The binder covered a mostly β-stranded surface of a DUF6318 family protein, where exposed methionine and leucine side chains lay among charged residues and neighbouring loops.

Target sequence: MSSSATTSPPSPTAAVSIPAAARQHTEEGAKAFAKFYLLTYSKSAFSADAASLEALSSDSCGGCKSLIDLVNGYRAKNQHVDRVALTVDTTMLRPEGTSERPVVDVLAKDARKQVLNADGSVAKVVAAASINFRLTMRWDDNNWEVDDLRVAQ

Starting 64-residue minibinder: MKKRYYLFVDVFDSVEEAKKYSKYYKKLVKKLGKNKSGVRVIYSFYYLEDNKIFFYGFIEEEED

The binder met this surface mainly through its first strand and first helix. No design was made or assayed; all structures and binding effects were predicted. Each variant was compared with the parent sequence, the best design up to that point. Residues belong to the binder unless assigned to the target.

The first variant combined K20F and Y24Q in the helix. K20 had rested on target P95, while Y24 had lain across target M92, R94 and P95 and hydrogen-bonded to target D105. The pair was predicted to weaken binding greatly, and no reliable complex emerged. Loss of the tyrosine ring was a plausible cause, though K20F may have contributed.

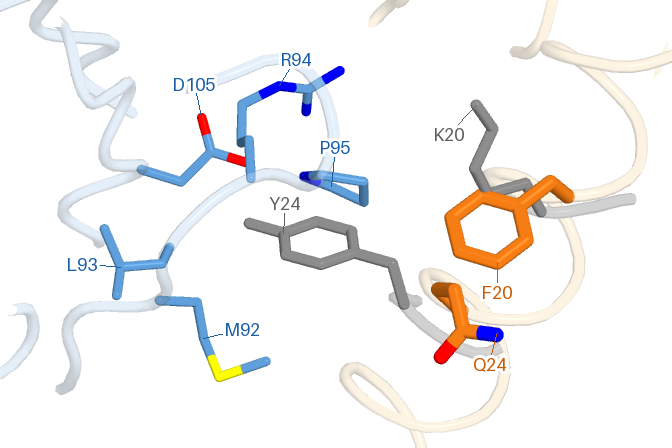
K20F and Y24Q on the parent's pose near target M92, P95 and D105, with old side chains gray, new ones orange and target residues blue. Throughout, dashed lines are the polar contacts of just the one model drawn; the discussion ignores those that don't recur across predictions.

K31P replaced a helical lysine that hydrogen-bonded to target T90 and the backbone of target T91, close to the like-charged target K31. The variant underperformed badly in silico and could not be placed with confidence. Proline probably disturbed the helix as well as removing those bonds.

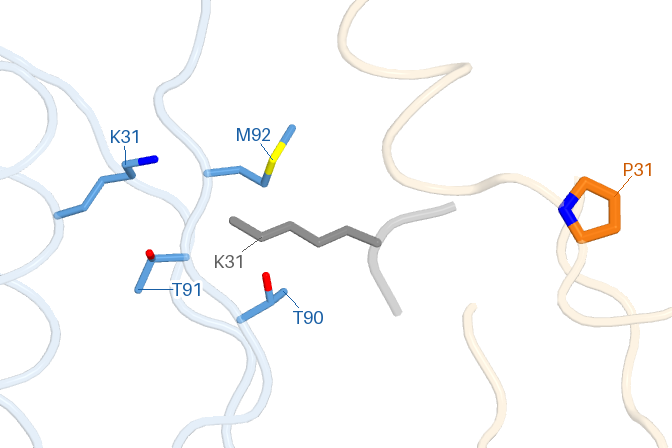
K31P on the parent's pose, with target K31, T90 and T91.

L28S altered a helical leucine seated against target M92 and L107. Predicted binding fell sharply, leaving the pose uncertain. Serine was probably too small and polar to cover this hydrophobic patch.

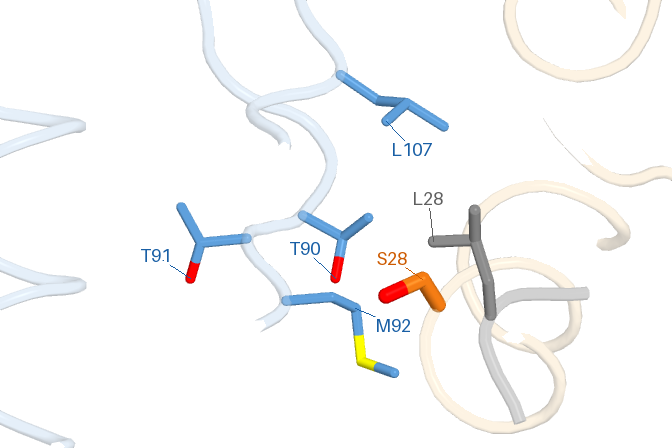
L28S on the parent's pose, with target M92 and L107.

L28Y and K31R changed the same leucine and the lysine bonded to target T90 and T91. Together they were predicted to weaken binding severely. No dependable pose remained; tyrosine may have been too bulky, but its effect could not be separated from arginine's.

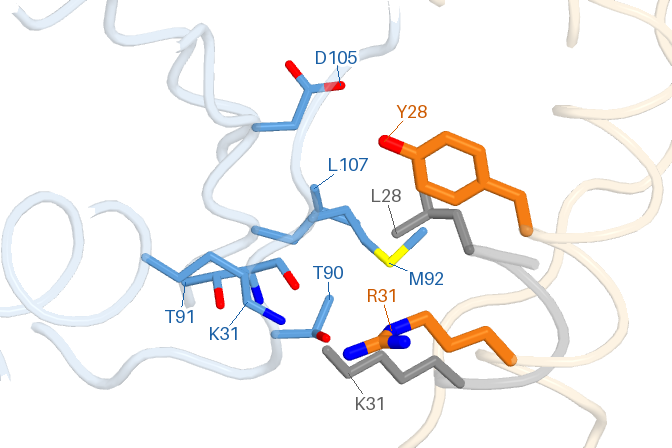
L28Y and K31R on the parent's pose, with target T90, M92 and L107.

L32I exchanged the helical leucine touching target T90 and L107 for its isomer. This variant fell far below the parent sequence in silico and lacked a convincing pose. Isoleucine branches nearer the backbone, which may have suited both the helix and the packing less well.

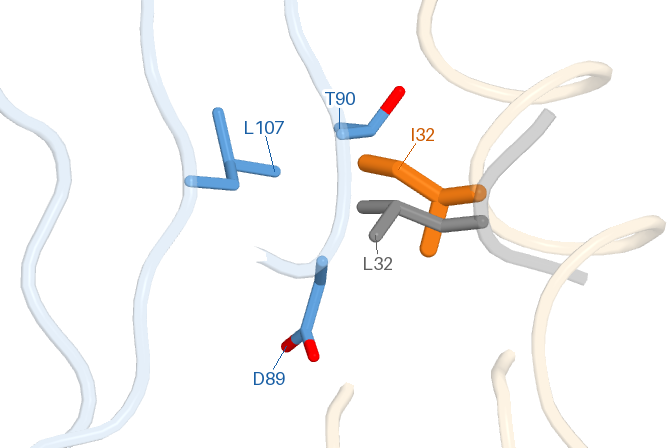
L32I with target D89, T90 and L107.

Y5F removed the hydroxyl from a first-strand tyrosine that grazed target S130. Predicted binding was essentially unchanged, and the parent sequence was retained. F5 made the same marginal contact, while V9 lost its packing on target Q153. The hydroxyl appeared to contribute little.

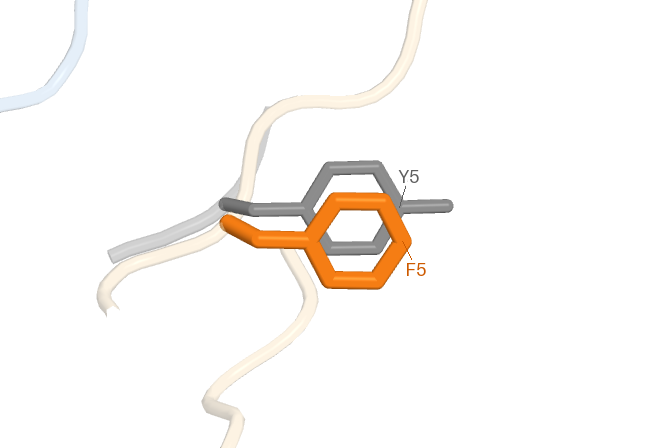
Y5F, with no target residue near enough to draw.

R4K was paired with Y25F. On the first strand, R4 had leaned against the like-charged target K109; on the helix, Y25 had hydrogen-bonded to target R94. The variant underperformed heavily in silico, with no trustworthy pose. Phenylalanine lacks the hydroxyl for that bond, a possible explanation, although neither mutation was isolated.

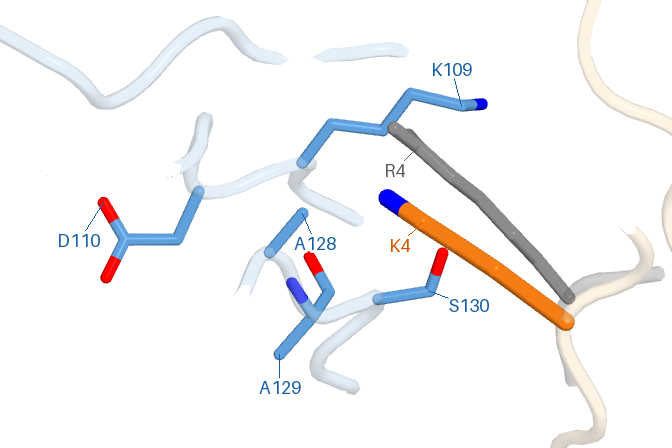
R4K on the parent's pose, with target K109 and S130.

F8S and L28G shrank a first-strand residue that brushed target N132 and the leucine on target M92 and L107. Much weaker binding was predicted, and the binder's placement became unclear. Glycine probably uncovered the hydrophobic patch and loosened the helix, with an unknown contribution from F8S.

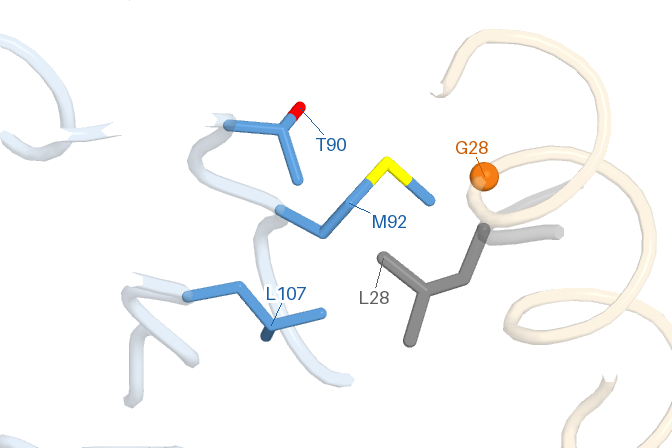
L28G on the parent's pose, with target M92 and L107.

Y5S and N35D changed the tyrosine grazing target S130 and a loop residue with no lasting target contact. The variant outperformed the parent sequence in silico and replaced it. S5 only skimmed target K109 and S130, and D35 remained unengaged. However, Y6 gained packing on target D89 and a hydrogen bond to target K109, and the L7 backbone bonded to target N132, while V9 left target Q153. A smaller residue at position 5 may have let the strand settle closer, but either mutation could have been responsible.

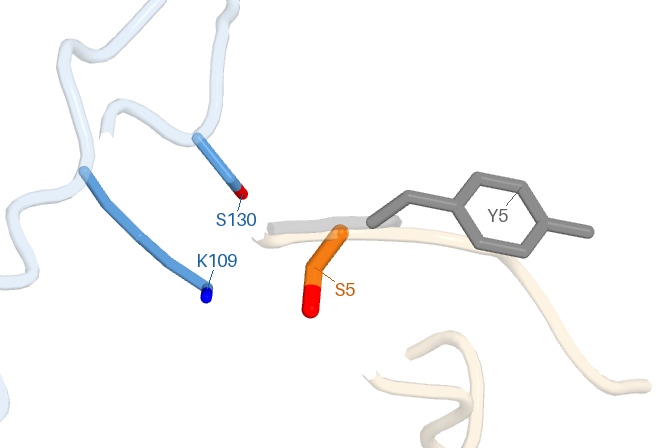
Y5S with target K109 and S130.

F8L replaced a phenylalanine that now lay against target L107 and N132. The mutation was predicted to strengthen binding and was carried forward. L8 scarcely reached target N132, but V9 gained packing on target A152, and Y25 a hydrogen bond to target R134. A smaller, still hydrophobic side chain may have allowed these other residues a better fit.

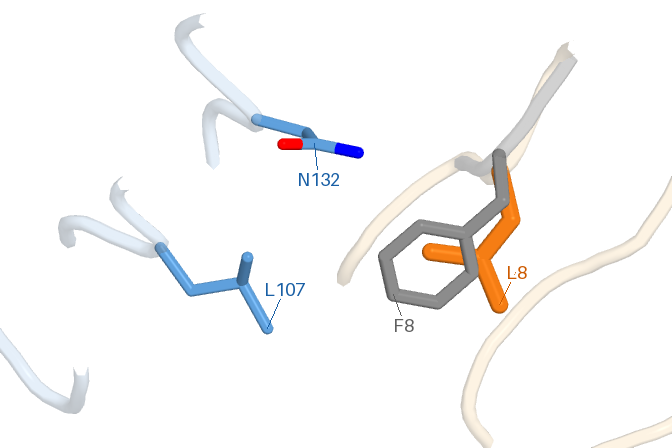
F8L with target L107 and N132.

K20R and L28R placed arginines where the helix had touched target P95 and target M92 and L107, respectively. The variant greatly underperformed in silico and yielded no credible complex. Charge on the hydrophobic patch seemed a likelier cause than the conservative K20R.

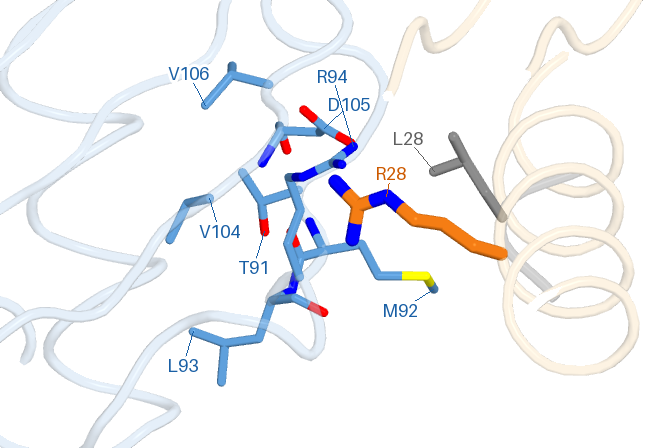
L28R on the parent's pose, with target M92, R94 and D105.

K36Q neutralized a loop lysine near target K109, and G57A added a methyl group at a third-strand position without steady target contact. The combination was predicted to weaken binding drastically. The pose was unresolved, and the earlier contacts offered no explanation.

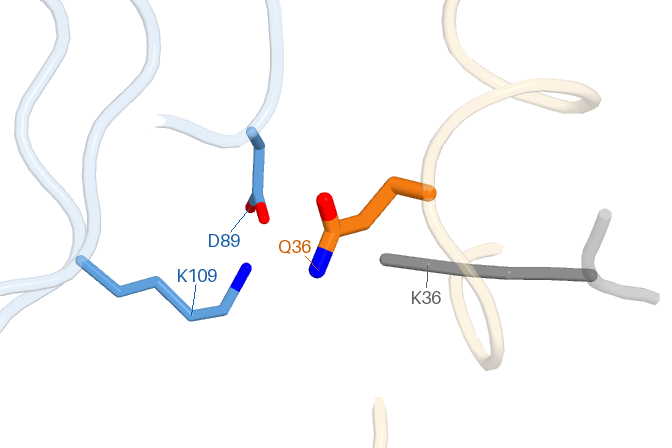
K36Q on the parent's pose, with target D89 and K109.

V9R and Y25G replaced the valine on target A152 and the tyrosine bonded to target R94 and R134. In silico, this variant underperformed by a wide margin, without a secure pose. Losing the tyrosine's bonds or adding positive charge near the target's arginines could each have been costly.

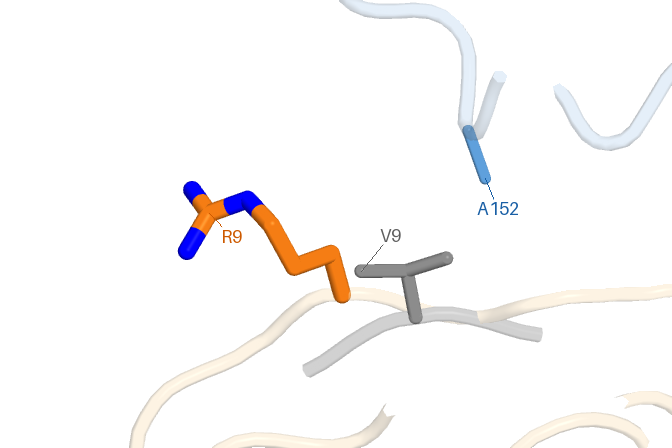
V9R on the parent's pose, with target A152.

K36Q was next combined with G38K, changing the lysine near target K109 and a loop glycine that made no persistent target contact. The pair was predicted to strengthen binding and entered the parent sequence. Neither new residue engaged the target steadily; K31 lost its bond to the target T91 backbone, and E61 its salt bridge to target K109. Relief of repulsion at position 36 or a less flexible loop may have helped. The comparison also suggested that G57A had caused the earlier decline, unless G38K compensated for K36Q.

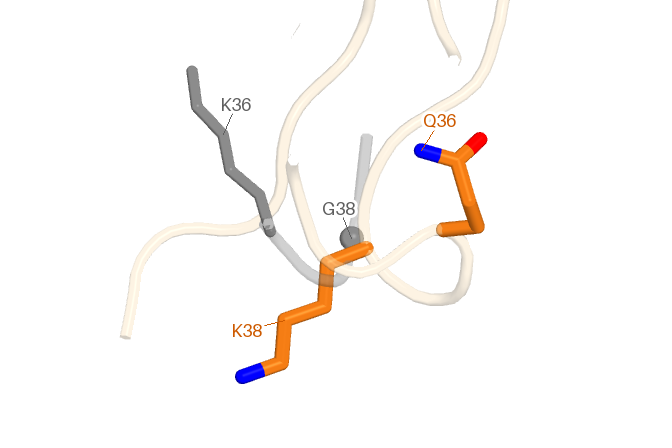
K36Q and G38K, with the old binder laid onto the new pose and no target residue near enough to draw.

V9E and F12V both lay on the first strand. V9 had touched target A152 and bonded through its backbone to target R134, while F12 had just reached target R94. A large loss of binding was predicted, with no well-defined complex. Glutamate suits strands and nonpolar contacts less than valine does, but F12V might also have disturbed the fold.

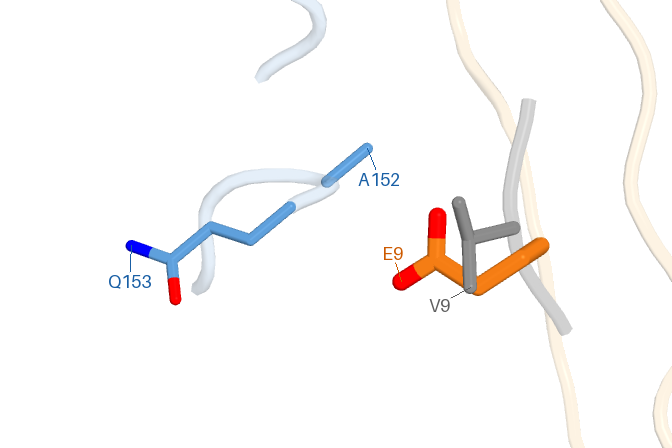
V9E on the parent's pose, with target A152 and Q153.

V39D and L48V changed second-strand residues that had no stable target contact. The variant strongly underperformed in silico and could not be positioned reliably. Interface contacts did not explain this; damage to the binder's own hydrophobic packing was one possibility.

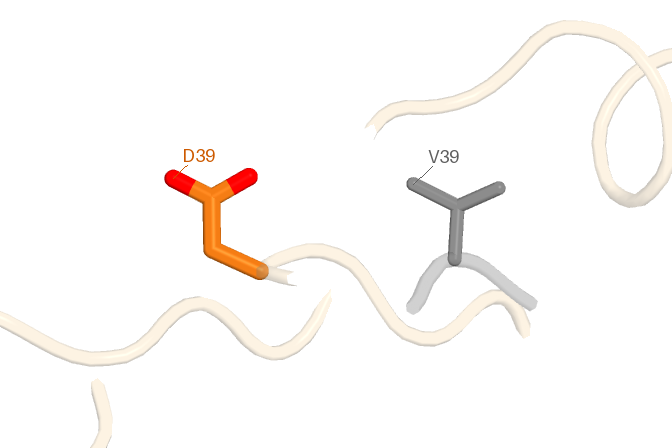
V39D on the parent's pose, with no target residue near enough to draw.

V9E and E49K altered the valine beside target A152 and R134 and a second-strand glutamate outside the interface. They were predicted to weaken binding markedly, and the pose was again doubtful. Every variant with a charge at position 9 had fared poorly, suggesting a nonpolar preference, although each carried a second mutation.

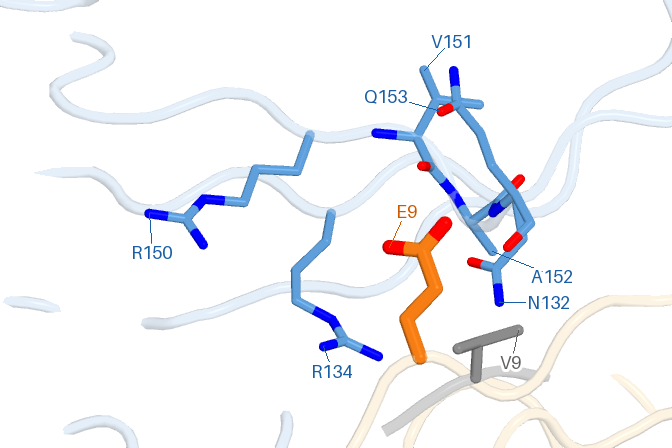
V9E on the parent's pose, with target R134, A152 and Q153.

The best design carried Y5S, F8L, N35D, K36Q and G38K. It far outperformed the starting design in silico, and its interface was modelled with confidence.

Final sequence: MKKRSYLLVDVFDSVEEAKKYSKYYKKLVKKLGKDQSKVRVIYSFYYLEDNKIFFYGFIEEEED

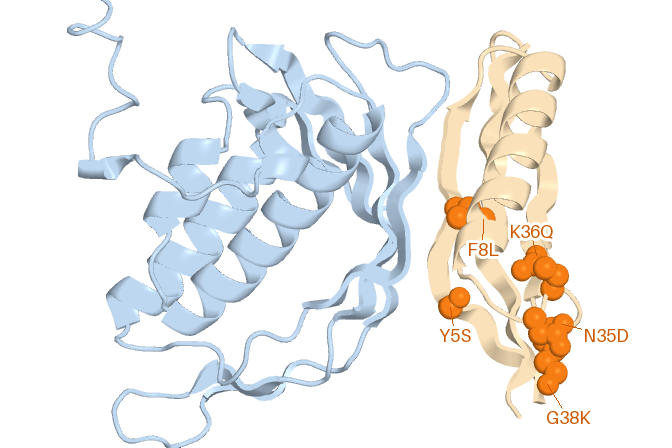
The final complex, with the target pale blue, the binder pale orange and side chains that differ from the start as orange spheres.

For this target, the predictions favored a helix presenting leucines at 28 and 32 to the patch around target M92 and L107. Tyrosines at 21, 24 and 25 supplied ring packing or hydrogen bonds around target R94, E96, D105 and R134. On the first strand, the favored design set Y6 against target D89 and K109, bonded the backbones of nonpolar L7 and V9 to target N132 and R134, and paired acidic D10 with the target's arginines. Y6, L7, D10 and Y21 were never varied, so their roles rested on modelled contacts alone.

Predicted gains came at the margins of this interface, in variants with smaller side chains at 5 and 8 or altered loop residues. The predictions argued against reshaping the helical leucines or placing proline at 31 and, less certainly, against removing Y24 or Y25 or putting a charge at 9.